The target is a phage tail assembly protein from an unclassified Mesorhizobium.

Target sequence: MAELADVKKARVTVDINGVDYELIPSPDAIISLSTKYDGLAPLMAALGRMNVLAMADTVIAGLGLEGAKARDMLKAVASSNLLDLMPKLTEFAAICSNGGRPLRSAEDAAQSQESSKNPM

Starting minibinder sequence: MSESRRTRELIEMLRAVEEAIRFFEAILRKKGKGGDSKKARKQLERLKRIYRAFRELIREELASQ

The predicted pose of the binder on its target:
Amino acid sequence: MAELADVKKARVTVDINGVDYELIPSPDAIISLSTKYDGLAPLMAALGRMNVLAMADTVIAGLGLEGAKARDMLKAVASSNLLDLMPKLTEFAAICSNGGRPLRSAEDAAQSQESSKNPM
Amino acid sequence: MSESRRTRELIEMLRAVEEAIRFFEAILRKKGKGGDSKKARKQLERLKRIYRAFRELIREELASQ
């Protein structure tokens, strides 16, 4: 049961032209994005510049699309609200850079550490 | 002593997220209107959470070297 909650936290849902899609940080997605961009850091830099191809590639990899379906998704991303997409795609790429596991925020780490400390 | 490859990669990702934050903040300032910025503010907070997470990963990596 706890593993199910962690799996859901590692998935990012994006809205593309009114349709919700769930991006999965699969090993295949991580490998394909890392191969295409020569690492996830260059991908994240391209996402921060709102590079349309980088954004589409991230969605396509997260959905495991190939062929005609990938080409259709590229067009859909290109016609979407890119400003709404960029932060979520950056989060997905960050999760991919963390081996597909959820990122632990500094607040989560501090909260856990604080609860184990004697604050007096 | 040179930084590990892992540390260098984490720093590059931190810089990428920081640039994304600055880009997003600049767009929000140019719009000037607060009405539709509630979703954008939540998205900006998402980027800031990612930034803080990478800072922590870097701290942990440096402490382990």

All structures and outcomes described here are a model's predictions, plausible but untested by experiment.

What does I27V + R46W do to the starting design, our first reference?

Prediction: It greatly diminishes binding. V27, in the binder's first helix, still touches target L83. In the second helix, W46 hydrogen-bonds to target E91 but gives up arginine's salt bridge to it and the contact with P87. The lost charge pairing may be the cost.

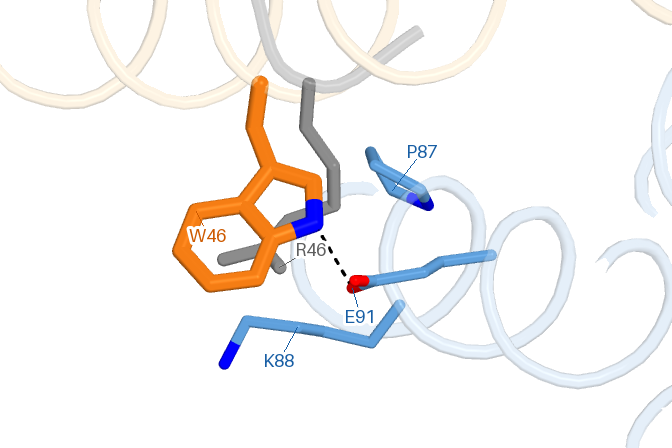
R46W beside target P87, K88 and E91, with the old side chain gray, the new one orange and target residues blue. Only one of the repeated predictions is pictured each time, with dashes for its possible hydrogen bonds; the description keeps to bonds found in a majority of the models.

How does A16L + Q43A fare?

Prediction: This mutant is a better predicted binder and becomes the reference. L16, in the first helix, puts a larger hydrophobic group against target M44 and A45. A43, in the second, keeps target P87 but loses a hydrogen bond to the D84 backbone. Binder R6 gains one to the target's S97 backbone. Neither edit can take sole credit.

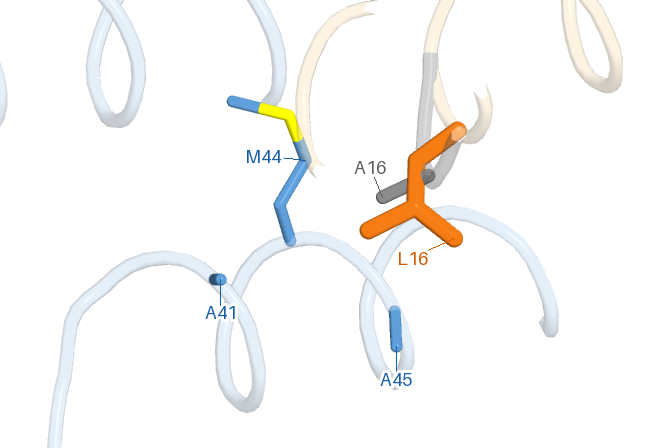
A16L beside target A41, M44 and A45.

What about A20G + F23L + E60M?

Prediction: Binding is about unchanged, and the reference stays. In the first helix, G20 lets go of target M86, while L23 only grazes M50, L83 and M86, where phenylalanine rested. Position 60 has no lasting contact either way. The lost packing seems dispensable.

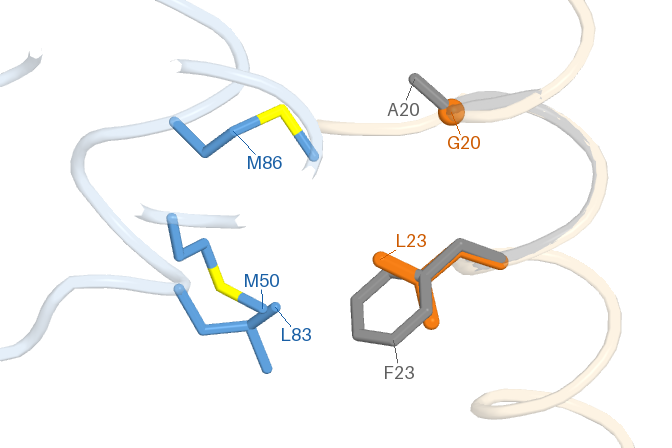
F23L and A20G near target M50, L83 and M86.

Where does A20Q + R55E + E56V lead?

Prediction: These edits are predicted to stabilize the complex, and all are carried forward. Alanine touched only target M86; Q20 also reaches G48 and T90, hydrogen-bonding to the latter. In the second helix, V56 finds a hydrophobic contact with target A106, while position 55 stays unengaged. Either new contact could help.

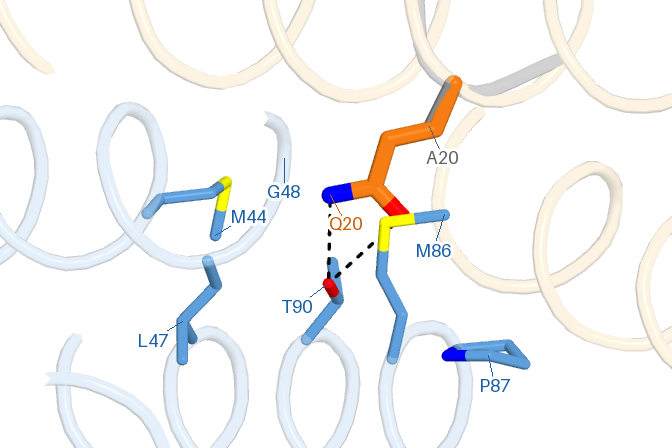
A20Q among target M44, G48, M86 and T90.

How does the complex respond to E12L + M13R + Q20Y?

Prediction: It is strongly destabilized. L12 settles against target A41, and Y20 trades the T90 hydrogen bond for bonds to the backbone of target M44 and A45. R13 hydrogen-bonds to target S97 but leaves A41. Placing a charge against target M44 may outweigh these gains.

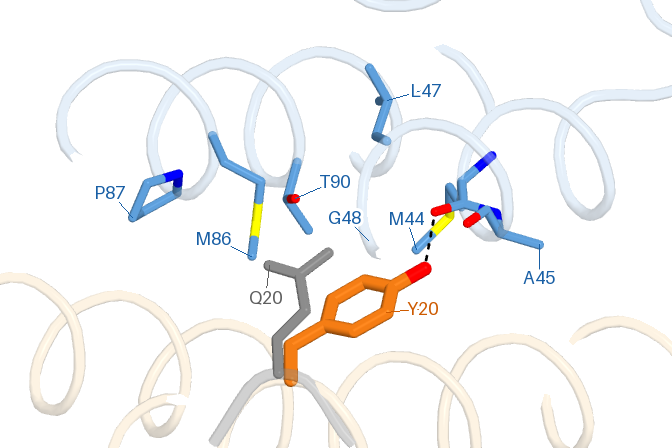
Q20Y among target M44, A45, G48, M86 and T90.

What follows from E9F + I50E?

Prediction: Predicted binding falls sharply, and the binder cannot be placed reliably. E9 only brushed target A41, whereas I50, in the second helix, lay against T90, E91 and L103. A glutamate there would plausibly lose hydrophobic packing and repel E91.

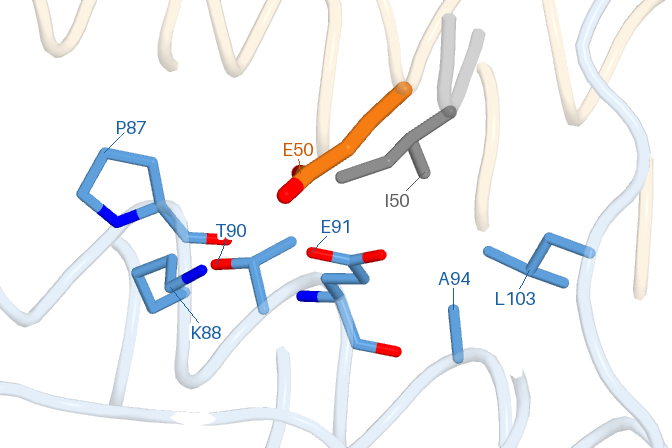
I50E near target T90, E91 and L103.

What is the effect of L16A + F54L?

Prediction: Modelled binding hardly moves, so the reference stands. A16 keeps target M44 but releases A41 and A45. L54, in the second helix, loses phenylalanine's contacts with target M44 and A94. Apparently neither large side chain is essential.

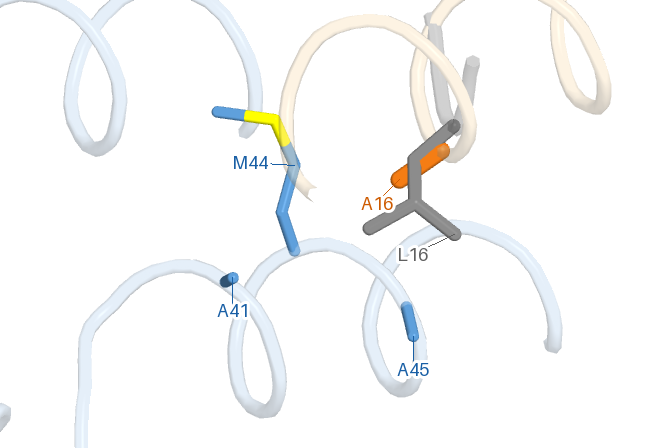
A16 replacing L16 beside target A41, M44 and A45.

And I50L + F54L?

Prediction: This is a comparable predicted binder and is not adopted. L50 holds target T90 and E91, though not L103, and L54 just skims A94. Another aliphatic side chain of the same size seems acceptable at 50.

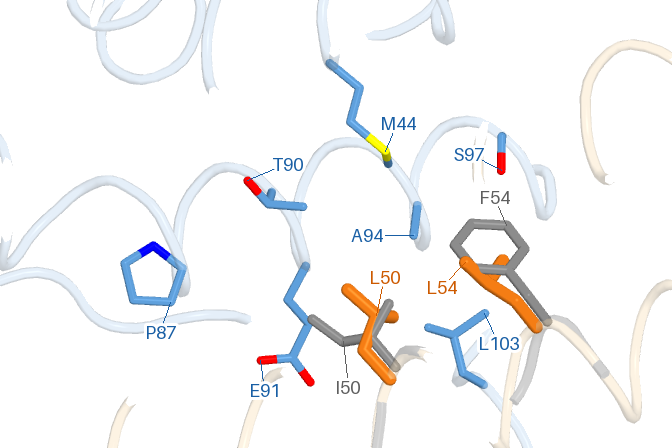
I50L and F54L near target M44, T90, E91, A94 and L103.

How does E3L + Q20A + K38E compare?

Prediction: Stability is much the same, and we keep the reference. Positions 3, in a loop, and 38, in the second helix, have no lasting target contacts. A20 retains only target M86, while binder F23 regains target M50. Glutamine's hydrogen bond therefore looks optional.

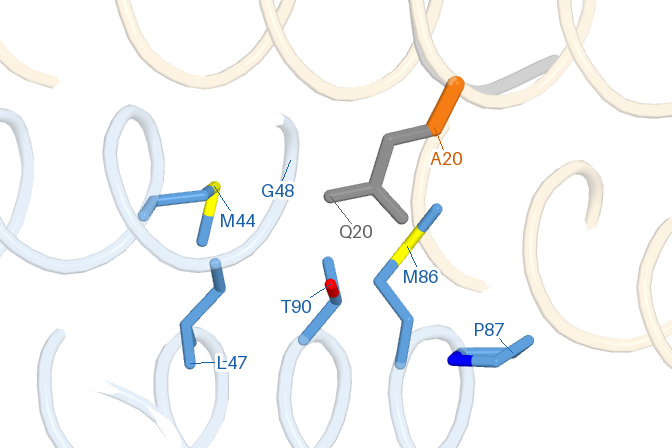
Q20A near target G48, M86 and T90.

What happens with F23V + F24Y + I50H?

Prediction: The mutant is a far poorer predicted binder. V23 loses target L83 and M86. Its neighbor Y24 preserves phenylalanine's packing and adds a hydrogen bond to the L83 backbone. H50 keeps target E91 but loses T90 and L103. Reduced hydrophobic contact on both helices is a likely cause.

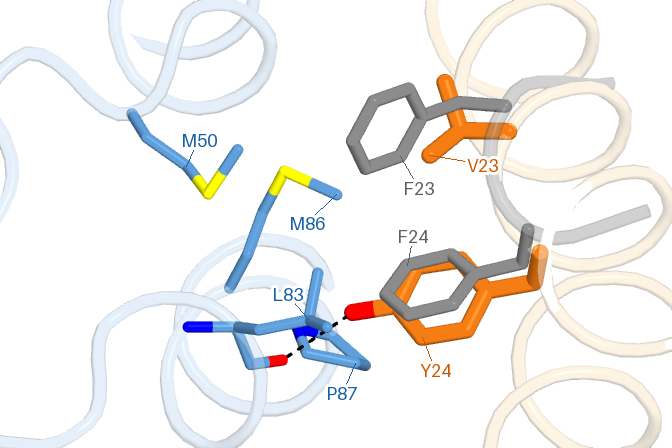
F24Y and F23V near target M50, L83, M86 and P87.

What should we expect of L16N + I50K + E60D?

Prediction: The complex is severely destabilized, with no dependable pose. The edits make two hydrophobic contact residues polar and shorten E60, which in this reference forms a salt bridge with target R104. Lysine at 50 might pair with target E91, but nothing suggests a rescue.

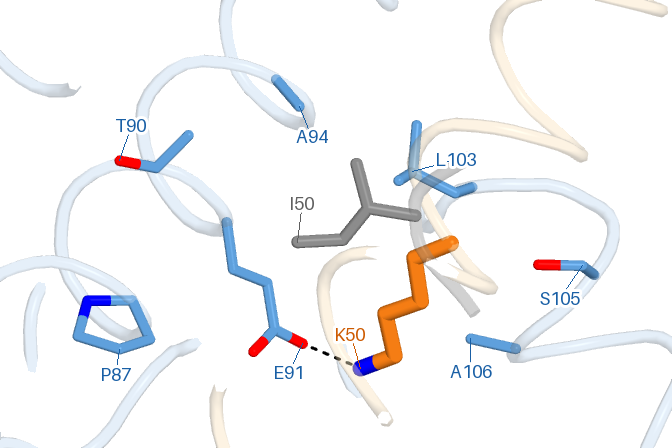
I50K near target T90, E91 and L103.

How does L16I + K39A + I50N turn out?

Prediction: It is predicted to diminish binding substantially. I16 keeps target M44 and A45 but not A41. A39, in the second helix, forfeits lysine's salt bridge with target D84, and N50 touches only E91. Polarity at 50 is again a suspect, though the salt bridge may count too.

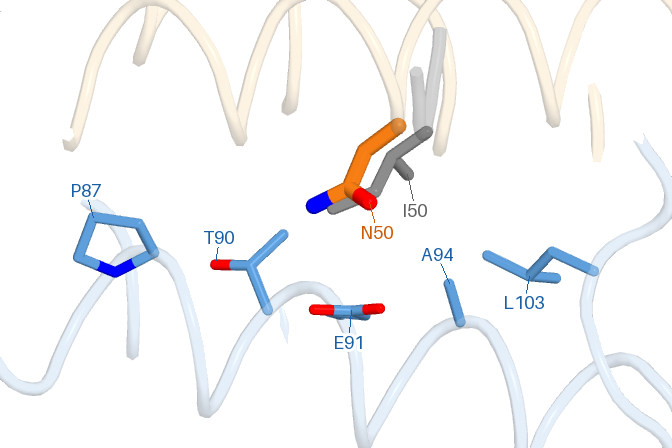
I50N near target T90, E91 and L103.

What does F24S + I27W + V56I bring?

Prediction: It brings a large drop in predicted binding. S24 abandons target L83, M86 and P87, and binder F23 loses its hold too. W27 still meets target L83, and I56 adds S105 to A106, but these apparently cannot replace the ring at 24.

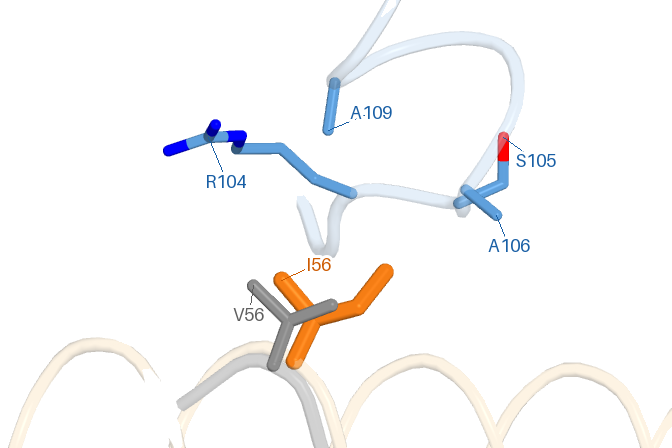
V56I beside target R104, S105, A106 and A109.

What do we get from L16K + Q20H?

Prediction: We get a much less stable complex. H20 keeps glutamine's contacts and adds hydrogen bonds to the backbone of target M44 and G48. K16 loses target A41 and brings a charge to nonpolar M44 and A45, which may be costly. More contacts need not mean better predicted binding.

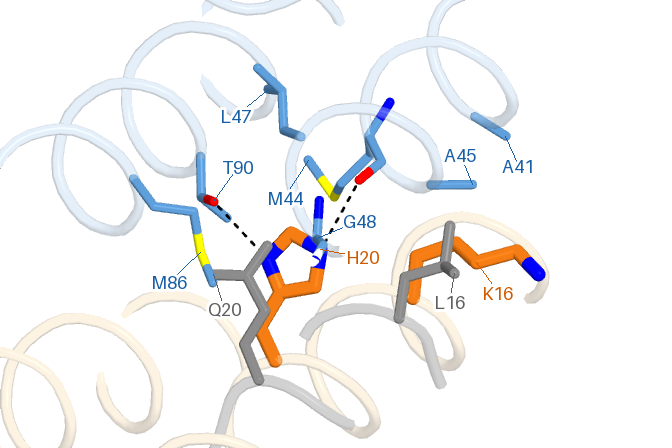
Q20H and L16K near target M44, A45, G48 and T90.

How about R6Q + R46Y?

Prediction: This pair is expected to weaken binding greatly. Q6, in the first helix, loses the hydrogen bond to the target's S97 backbone. Y46 rests on target P87 and K88 but no longer engages E91. As with tryptophan, an aromatic ring seems a poor substitute for that salt bridge.

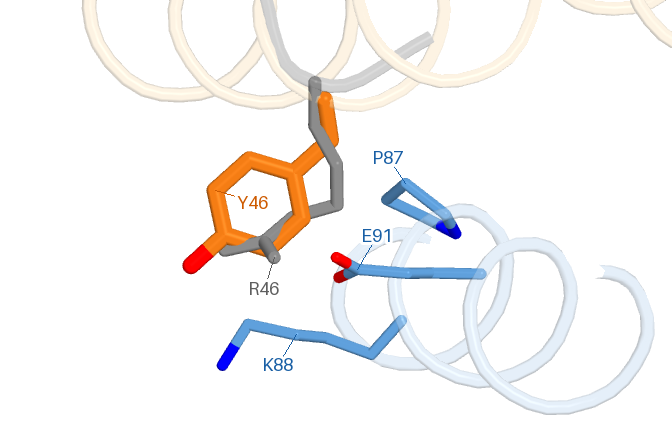
R46Y beside target P87, K88 and E91.

What comes of M13F + L47Y + I50Y?

Prediction: Modelled stability plunges, and the binder's position becomes uncertain. M13 fitted against target A41, M44 and S97, L47 against P87 and T90, and I50 alongside. Three rigid rings may be too bulky for these sites.

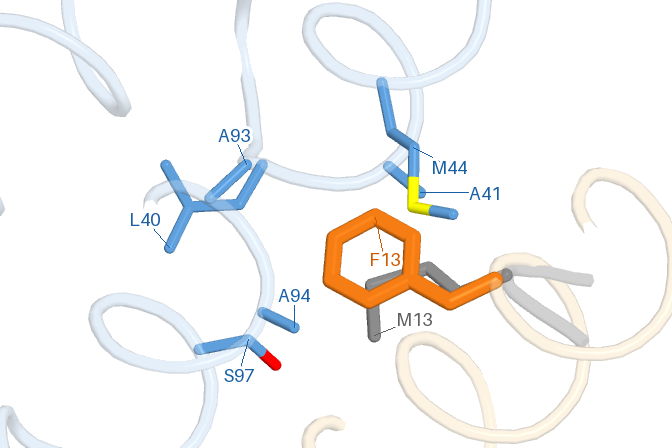
M13F among target L40, A41, M44, A94 and S97.

Where does E9N + L16F leave us?

Prediction: It leaves us with a poorer predicted binder. N9 loses a faint contact with target A41, while F16 meets A41, M44 and A45 just as leucine does. The contacts offer no clear explanation.

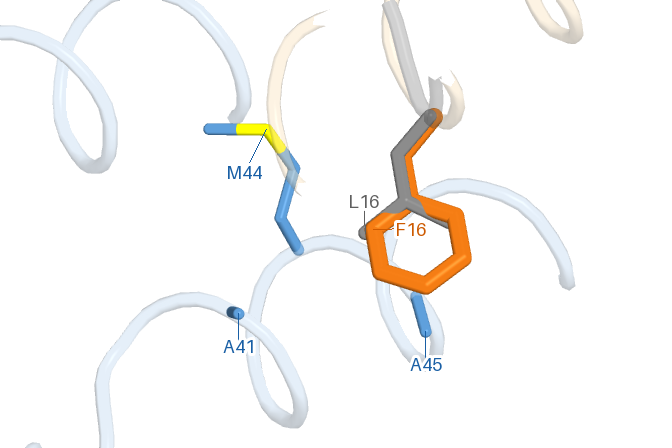
L16F beside target A41, M44 and A45.

What is the result of L16F + Q20R + K39R?

Prediction: The edits markedly destabilize the complex. F16 again keeps leucine's partners, and R39 maintains the salt bridge with target D84. R20 touches only target M86, losing G48 and T90. Since alanine tolerates that same loss, arginine's bulk or charge may be responsible, along with F16.

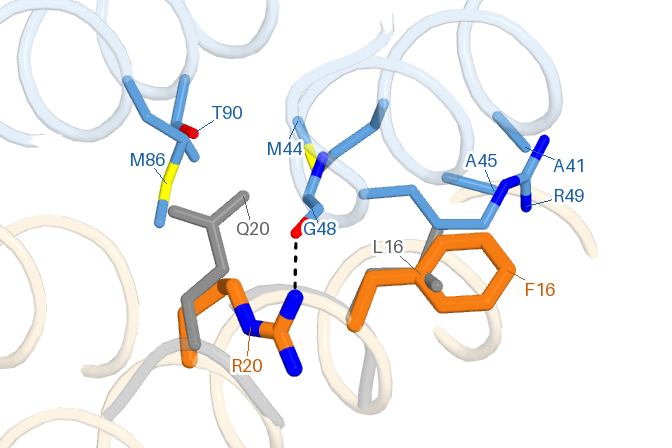
Q20R and L16F near target M44, A45, G48, M86 and T90.

What does F24D + L47P do?

Prediction: Binding is predicted to diminish drastically. D24 loses target L83, M86 and P87, and binder P47 loses target P87 and T90. Binder F23 and I27 also detach. A charge is ill-suited to this hydrophobic patch, and proline may distort the second helix.

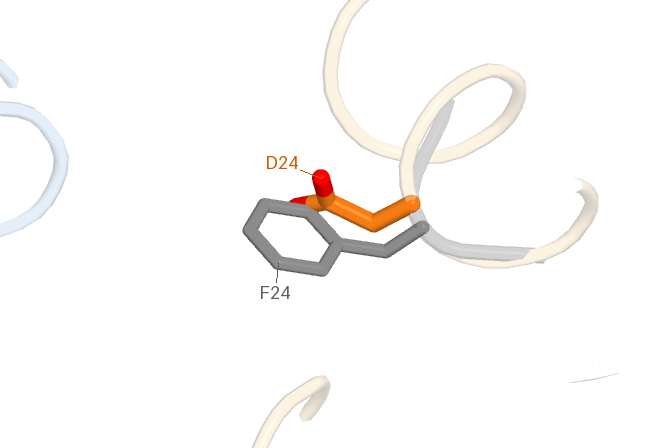
F24D, with the old binder laid onto the new pose and no target residue close enough to draw.

The best design carries A16L + A20Q + Q43A + R55E + E56V. It is a far better predicted binder than the start, with a confidently modelled interface.

Final sequence: MSESRRTRELIEMLRLVEEQIRFFEAILRKKGKGGDSKKARKALERLKRIYRAFEVLIREELASQ

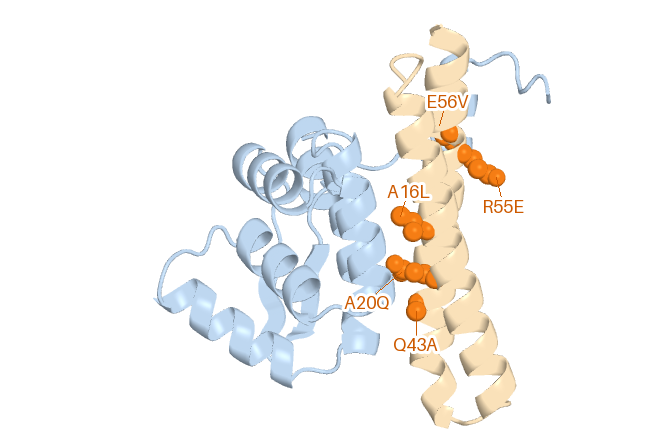
The final complex, with the target pale blue, the binder pale orange and side chains that differ from the start as orange spheres.

So what does this target want? Edits always came in groups, so single-position lessons are inferences. The predictions favor a hydrophobic face spanning both binder helices: F24 on target L83, M86 and P87, M13 on A41 and M44, L47 on P87 and T90, and isoleucine or leucine at 50 against T90 and E91. Around it, they favor keeping binder R46 paired with target E91, and perhaps K39 with D84 and R6 with the S97 backbone.

L16, Q20 and V56 arrive in improved mutants, although alanine is tolerated at 16 and 20, as is leucine at 23 and 54. The predictions argue against polar or aromatic residues at 50, small polar ones at 24, rings at 46, proline at 47, and charged or bulky replacements at 13, 16 and 20.